Biochemist: The target is bacterial phosphopantetheine adenylyltransferase, an enzyme of coenzyme A synthesis. Our minibinder faces a site made of a helix, a strand and nearby loops.

Target sequence: MKRIIYPGTFDPLHYGHIDITKRAAKLFDEVHICISDNLHKNPLFSHEERMDMIEECVHDISNVYVHSNPENLVIRFAKEQDAVAIIRGLRHVSDFELEFQMAMVNHGINPDISTILMVSNEKFLHLNSTIIRELAKYNTDLSKFVPKSIENKLIDKMKEKHG

Starting minibinder: MSEDREWDIESKSESGSHRLRIRLIDGILYMEREIYTADYKGTARFSFPDDGFEVSAEDNVVTIRKKDGSVVMAIIVDKANVRRR

This is the structural model for those sequences.
């Protein structure tokens, strides 16, 4: 059984995340998407909202599962799931050093669980949830960045904040 | 005293290119990433001189290990040519 963990905030999920998920699902027996927050962040969507958004986008992929992990280290969650690896997308050049440093830290905690970096498709290289959230404030067409269902939720969320 | 080695991984498409260069020189791991697309051009370099690393490549996967064989990181590059120098 080759099970992997795909951690992230997914606030919101975008086509870059979906691409990594689909590619990982072809290579491993199970892909476990794991919603994990930075303790000091104030996310736009709740964990429940993000769970629903991700499920809608990936439910047709039979070996993908979605989890909320608000209070545990990703490496510890990976051990609890008997995962062989944590997978991350590699996008911008500035991310590489940080991803390697995190891989070294995780290896130090549990050397049996490796880090896999999957180089992002260049057409999704510019996708970033922080930038997507900012663009949503300006009523920008987001159809190139996120599925329609997620674009609609961004529009609705921005109406709530105005109201 | 490790043998100097270099892996040059490049992925090209109509929309841009990604390059990853990994060098192992006297046990020191040097890493470089370049990205060139219509919307982004960037380069980053770093090294990790404190640990003994071993690097191997097979197909489109580059693996970075510690001396005991445990895997720190595996890098997967779709549609890539991995060249050992």
């Amino acid at each position: 059984m080759k099970r992997i963990i795909y951690p992230g905030t997914f606030d919101p999920l975008h086509y870059g995340h979906i691409d990594i998920t689909k590619r990982a699902a072809k290579l491993f027996d199970e892909v476990h998407i794991c919603i994990s927050d930075n303790l000091h962040k104030n996310p736009l969507f709740s964990h429940e909202e993000r769970m629903d958004m991700i499920e809608e986008c990936v439910h047709d992929i039979s070996n993908v599962y979605v989890h909320s992990n608000p209070e545990n280290l990703v490496i510890r969650f990976a051990k609890e799931q008997d995962a062989v690896a944590i997978i991350r997308g590699l996008r911008h050049v500035s991310d590489f050093e940080l991803e390697f440093q995190m891989a070294m830290v995780n290896h130090g905690i549990n050397p049996d669980i490796s880090t896999i970096l999957m180089v992002s498709n260049e057409k999704f290289l510019h996708l970033n949830s922080t930038i997507i959230r900012e663009l949503a404030k300006y009523n920008t067409d987001l159809s190139k960045f996120v599925p329609k269902s997620i674009e609609n939720k961004l529009i609705d969320k921005m109406k709530e904040k105005h109201g | 005293m490790s043998e100097d080695r270099e892996w040059d991984i490049e992925s090209k498409s109509e929309s841009g290119s990604h390059r990853l260069r990994i060098r192992l020189i006297d046990g020191i791991l040097y890493m470089e990433r370049e990205i060139y697309t219509a919307d982004y051009k960037g380069t980053a370099r770093f090294s990790f001189p404190d640990d003994g690393f071993e690097v191997s490549a097979e197909d489109n996967v580059v693996t970075i290990r510690k001396k005991d064989g445990s895997v720190v990181m595996a890098i997967i590059v779709d549609k890539a040519n991995v060249r050992r120098r």

Structural biologist: All structures and binding outcomes here are predicted by computer, not measured. Residues numbered 90 and above are the target's; the lower ones we discuss are the binder's. The baseline is the best design so far.

Biochemist: Binder Ile64 packs against target Phe100. Is Ile64 to Arg harmful or helpful?

Structural biologist: Very harmful, the prediction says. No reliable pose emerges, probably because a charge suits this hydrophobic patch poorly.

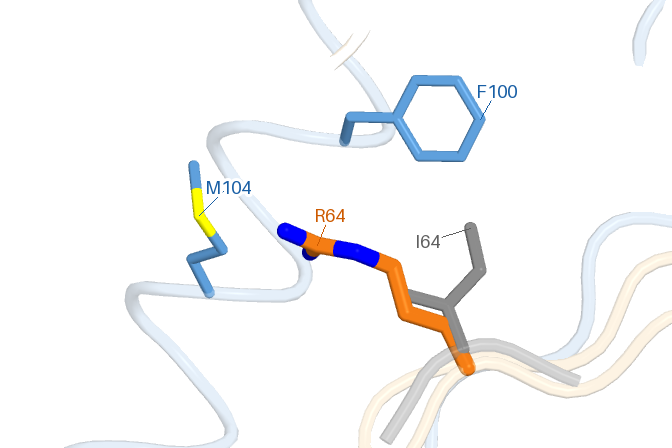
Ile64 to Arg near Phe100 and Met104, with the old side chain gray, the new one orange and target residues blue. The close-ups each come from a single predicted structure, whose polar contacts are dashed; the text follows the consensus of the predictions, so the two can differ.

Biochemist: Ser13 hydrogen-bonds to Glu122, while Gly16 grazes Glu122 and Gly42 grazes Val93. Do Ser13 to Tyr, Gly16 to Lys and Gly42 to Leu make a better or worse binder?

Structural biologist: A worse one, as modelled. Tyr13 packs on Lys123, the other two find no steady contact, and Ser13's and Ser15's bonds to Glu122 disappear. That loss may matter, but no mutation is isolated.

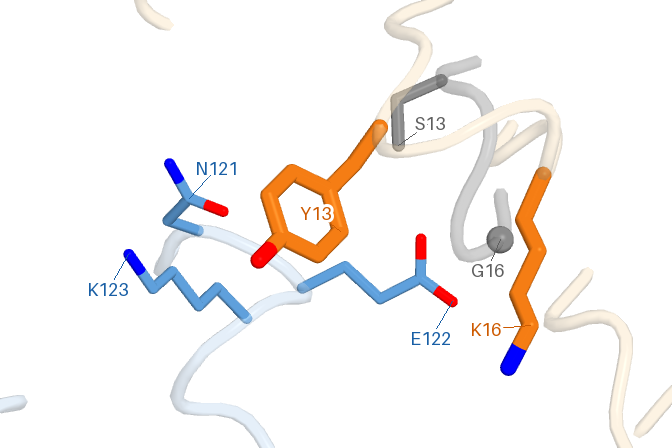
Ser13 to Tyr and Gly16 to Lys near Asn121, Glu122 and Lys123.

Biochemist: Loop residue Val72 touches Phe100, Ala103, Met104 and His107, and bonds backbone to backbone with Thr115. Does Val72 to Pro enhance binding?

Structural biologist: Yes, predicted binding improves, and this becomes the baseline. Proline keeps Met104, His107 and the Thr115 bond, while Val71 gains a backbone bond to Ser114. The ring may stiffen the loop leading into the binder strand that pairs with the target's.

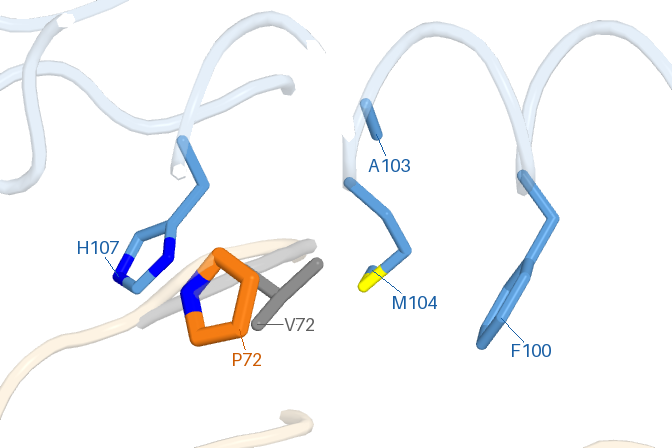
Val72 to Pro near Phe100, Ala103, Met104 and His107.

Biochemist: Leu29 packs on Phe100. Would Leu29 to Tyr bind more strongly or weakly?

Structural biologist: Neither; the prediction is comparable, so the baseline stays. Tyrosine makes no steady target contact, suggesting that Phe100's other partners suffice.

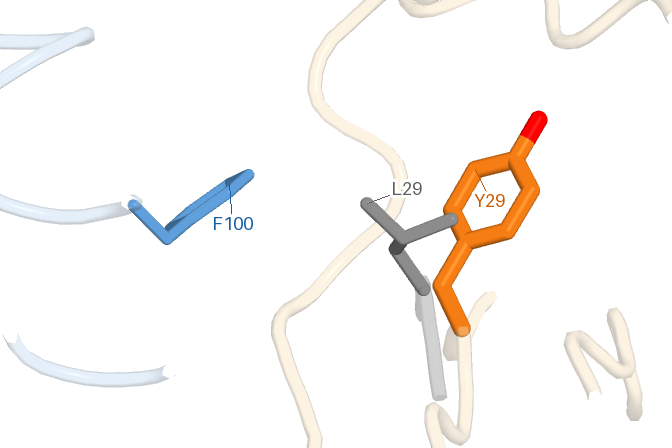
Leu29 to Tyr beside Phe100.

Biochemist: Arg33 bonds to the backbone of Leu90, Arg91 and His92, Thr43 grazes Val93, and Met73 packs on Phe100, Met104 and Leu117. True or false: Arg33 to Ser, Thr43 to Val and Met73 to Asp change binding very little.

Structural biologist: False; predicted binding deteriorates sharply, with no trustworthy pose. Serine's short reach and aspartate's charge among hydrophobic residues are both plausible causes.

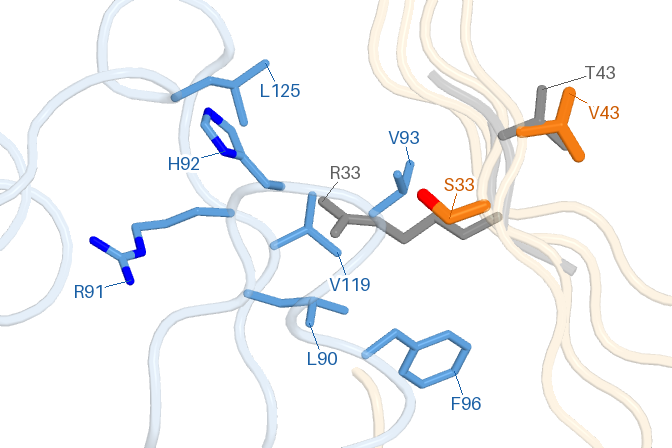
Arg33 to Ser and Thr43 to Val, laid onto the earlier pose, near Leu90, Arg91, His92 and Val93.

Biochemist: His18 packs on Val119, Ile35 on Val93 and Leu125, and Phe53 on Met104. Are His18 to Gln, Ile35 to Val and Phe53 to Leu bad news?

Structural biologist: No, good news: predicted binding rises, and all three join the baseline. Gln18 hydrogen-bonds to Glu122 and Ser120's backbone, Val35 keeps both partners, and Leu53 only brushes Met104. The new bonds might help, but credit belongs to the trio.

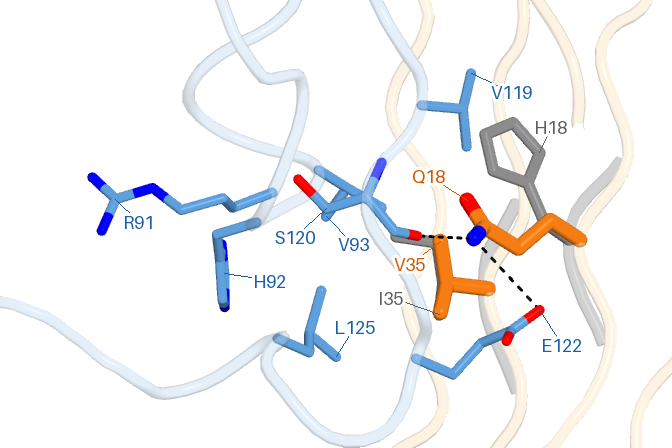
Ile35 to Val and His18 to Gln near Val93, Ser120, Glu122 and Leu125.

Biochemist: Ser15 hydrogen-bonds to Asn121 and Glu122 and touches Lys123. Does Ser15 to Tyr harm or help?

Structural biologist: Neither, going by the prediction, so serine stays. Tyrosine packs on Glu122 and Lys123, and Ser11 picks up a bond to Glu122, perhaps compensating for the lost bonds.

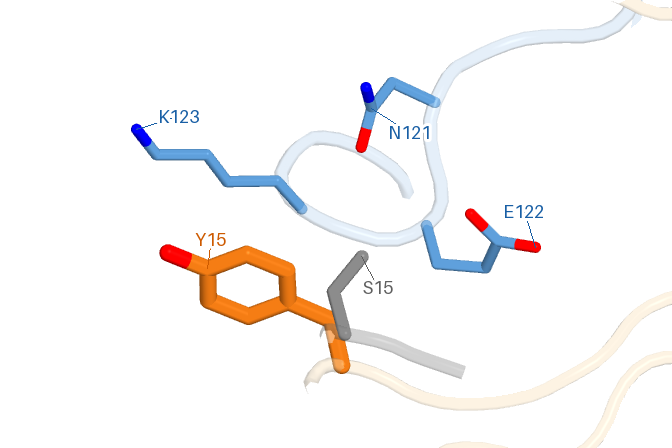
Ser15 to Tyr near Asn121, Glu122 and Lys123.

Biochemist: Arg33 holds the target backbone, Tyr40 bonds to His92 and packs on it and His126, and Val77 grazes Val119. Better or worse with Arg33 to Tyr, Tyr40 to Gln and Val77 to Met?

Structural biologist: Comparable in the prediction, and none is kept. Tyr33 packs on Leu90, Val93, Phe96 and Val119, Gln40 bonds to the backbone of Arg91 and Val93, and Met77 packs on Val119. These gains may offset arginine's lost bonds.

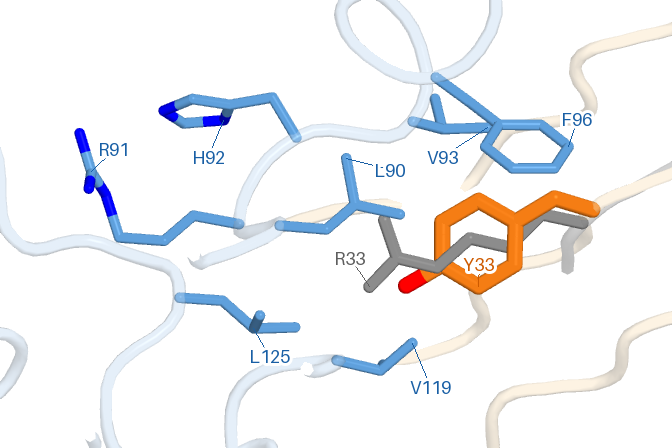
Arg33 to Tyr near Leu90, Val93, Phe96 and Val119.

Biochemist: Lys66 only skims Met104 and His107. Is binding enhanced by Lys66 to Arg?

Structural biologist: No, predicted binding is essentially unaltered, so lysine stays. Arginine skims the same pair, as might be expected of a conservative swap at the rim.

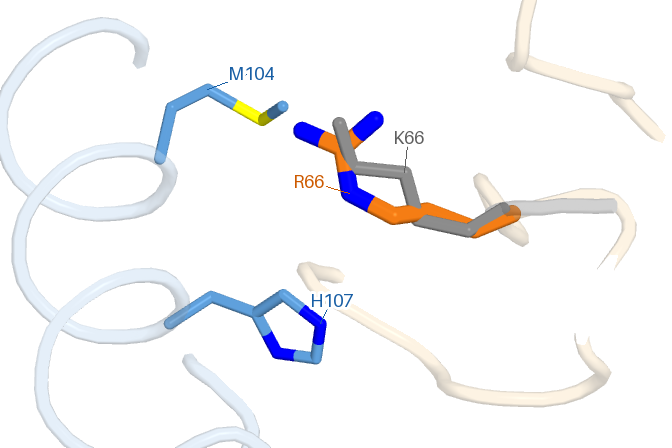
Lys66 to Arg near Met104 and His107.

Biochemist: Leu29 packs on Phe100, Leu53 brushes Met104, and Pro72 rests on Met104 and His107. Stronger or weaker with Leu29 to Gln, Leu53 to Ile and Pro72 to Asp?

Structural biologist: Much weaker, as computed. Gln29 has no steady contact and Ile53 only brushes Phe100. Asp72 keeps the Thr115 bond and adds one to Ser114, but abandons the helix. Losing hydrophobic cover and proline's rigidity could explain it, though the mutations aren't separated.

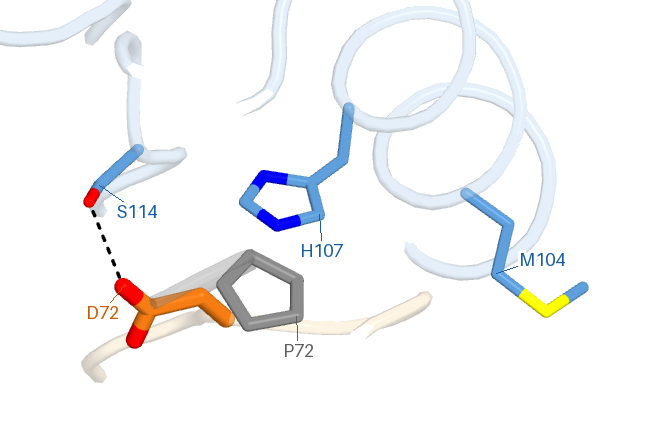
Pro72 to Asp near Met104, His107 and Ser114.

Biochemist: Tyr40 engages His92 and His126. True or false: Tyr40 to Gln alone changes little.

Structural biologist: True in the model, and the baseline stands. Glutamine packs on His92 and Val93 and bonds to Val93's backbone, so an aromatic ring seems optional here.

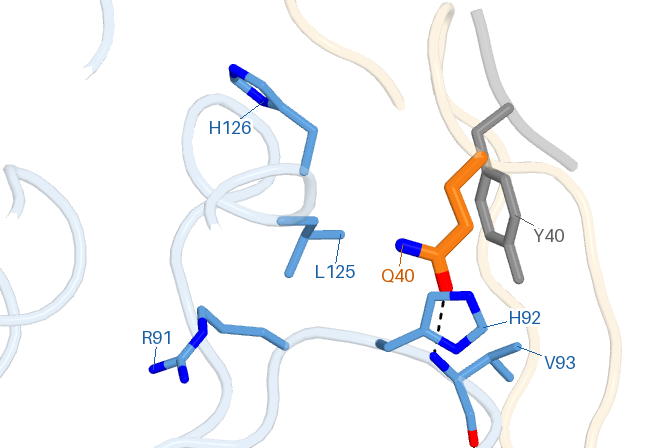
Tyr40 to Gln near His92, Val93 and His126.

Biochemist: Besides its bonds to the target backbone, Arg33 packs on Leu90 and Phe96. Is Arg33 to Trp bad news?

Structural biologist: Yes, predicted binding suffers. Tryptophan spreads across Leu90 to Val93, Phe96 and Val119, but those bonds vanish, as does Tyr40's to His92. Since tyrosine was tolerated alongside other mutations, tryptophan's bulk may be part of the problem.

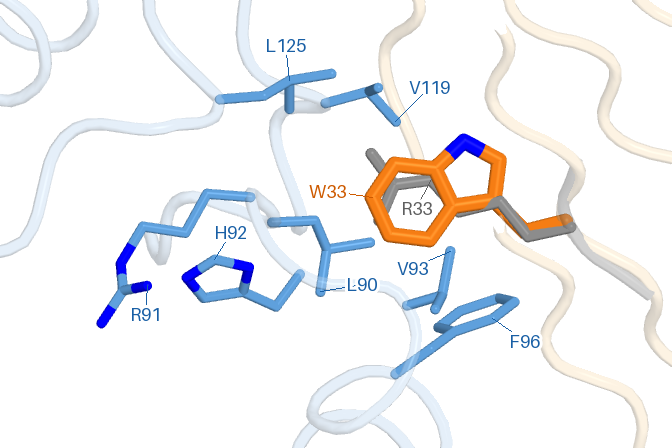
Arg33 to Trp near Leu90, Arg91, His92, Val93 and Phe96.

Biochemist: Ser70 hydrogen-bonds to His107. Is Ser70 to Thr harmful or helpful?

Structural biologist: Neither, by prediction, so serine stays. Threonine's hydroxyl preserves the bond, and added packing on His107 and Pro111 brings no evident gain.

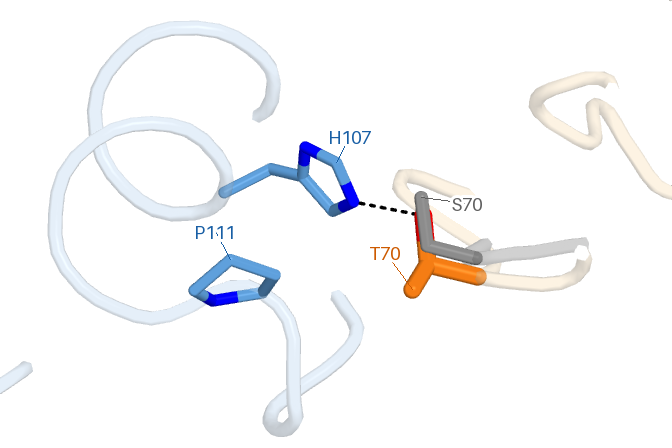
Ser70 to Thr near His107 and Pro111.

Biochemist: Thr37 packs on Glu122. Does Thr37 to Lys make a better or worse binder?

Structural biologist: The modelled binder stays comparable, and threonine remains. Despite their opposite charges, lysine forms no steady contact with Glu122, or with anything else on the target. Thr37's contact seems dispensable.

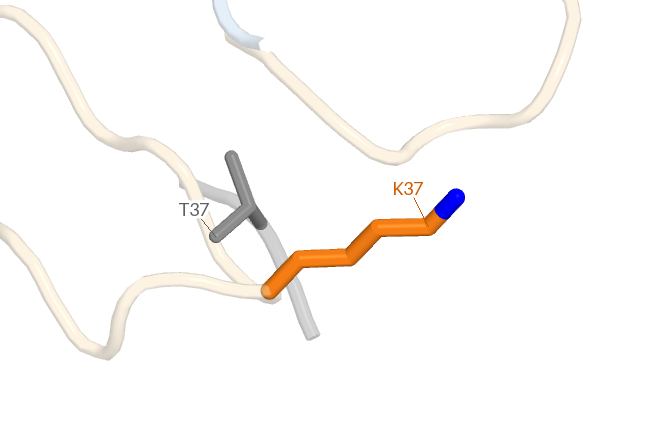
Thr37 to Lys, with the old binder laid onto the new pose and no target residue close enough to draw.

Biochemist: Ile9 has no steady target contact, Arg33 holds the target backbone, and Phe48 packs on Phe100 and Met104. Do Ile9 to Val, Arg33 to Tyr and Phe48 to Tyr enhance binding?

Structural biologist: No, the prediction hardly moves, and neither does the baseline. Val9 stays clear of the target, Tyr48 keeps both partners, and Tyr33 again trades hydrogen bonds for packing, which may balance out.

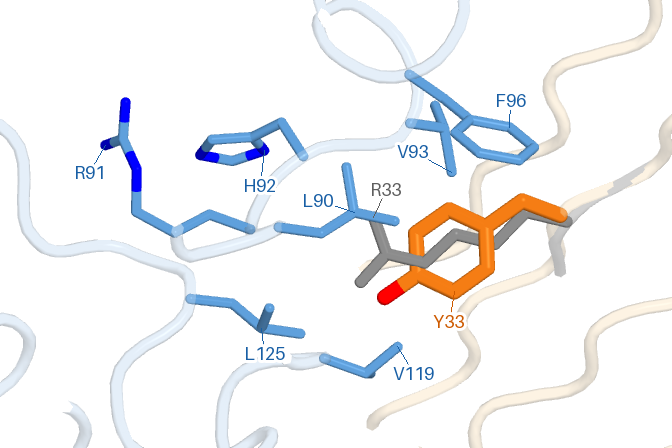
Arg33 to Tyr near Leu90, Val93, Phe96 and Val119.

Biochemist: Gln18 bonds to Ser120 and Glu122. Would Gln18 to Asn be stronger or weaker?

Structural biologist: Comparable, as computed, so glutamine stays. The shorter asparagine loses both bonds and packs on Val119, while Gly16's backbone bonds to Glu122. That cautions against crediting Gln18's bonds for the earlier gain.

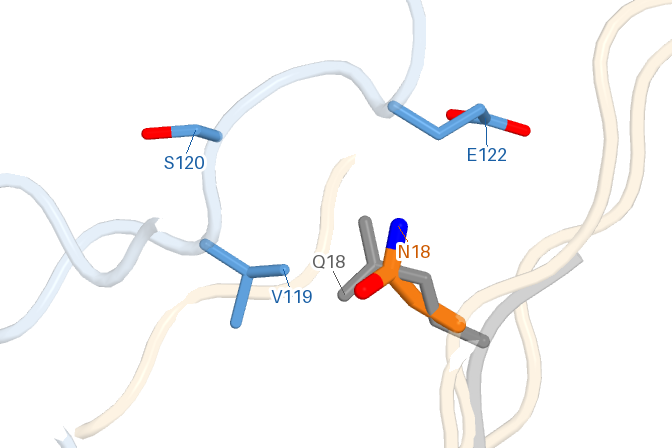
Gln18 to Asn near Val119, Ser120 and Glu122.

Biochemist: Leu20 packs on Phe96. True or false: Leu20 to Lys changes binding very little.

Structural biologist: False; predicted binding falls steeply and the pose shifts. Lysine leaves Phe96 and bonds to Arg91's backbone. Its charge probably cannot settle where leucine sat.

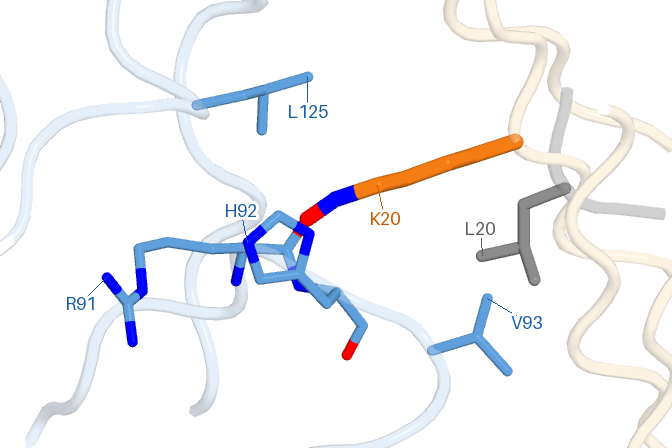
Leu20 to Lys near Arg91, His92, Val93 and Leu125, with the old binder laid onto the new pose.

Biochemist: Phe46 packs on Phe96, Glu97 and Phe100. Is Phe46 to Ala bad news?

Structural biologist: Yes, modelled binding weakens. Alanine still touches both phenylalanines but loses Glu97, and probably leaves a gap where the ring lay.

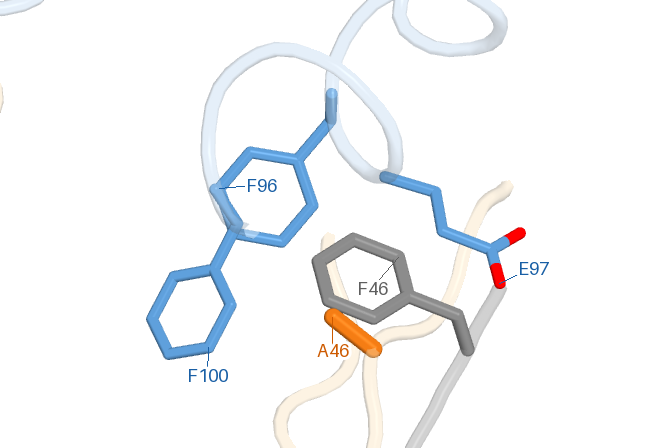
Phe46 to Ala near Phe96, Glu97 and Phe100.

Biochemist: Which design comes out best?

Structural biologist: The one carrying His18 to Gln, Ile35 to Val, Phe53 to Leu and Val72 to Pro. It is predicted to bind better than the starting design, with a confidently modelled interface.

Final minibinder: MSEDREWDIESKSESGSQRLRIRLIDGILYMEREVYTADYKGTARFSFPDDGLEVSAEDNVVTIRKKDGSVPMAIIVDKANVRRR

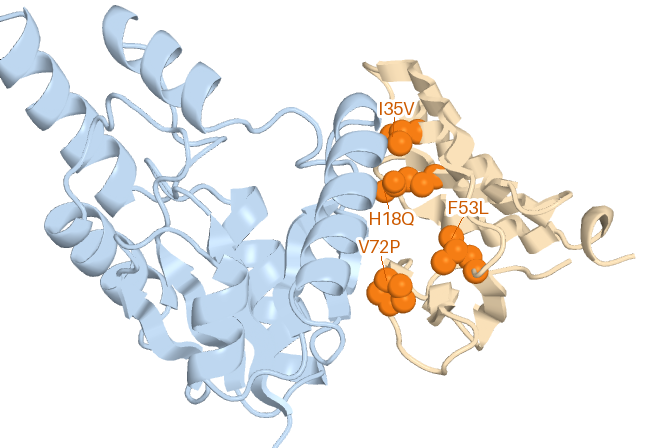
The final complex, with the target pale blue, the binder pale orange and side chains that differ from the start as orange spheres.

Biochemist: So what does this target want?

Structural biologist: The predictions favor hydrophobic cover over target Phe96, Phe100 and Met104, supplied by binder Leu20, Met31, Phe46, Phe48, Ile64 and Met73, with a large side chain at 46. They favor proline at 72, leading into backbone pairing of Ala74 and Ile76 with the target strand from Thr115 to Val119. Position 33 suits arginine, which bonds to the target backbone, and appears to tolerate tyrosine. Polar contacts around Glu122 and at the rim are more interchangeable.

They disfavor charge at 20 and 64, alanine at 46 and tryptophan at 33. Aspartate at 72 or 73 is also suspect, although each appears only alongside other mutations.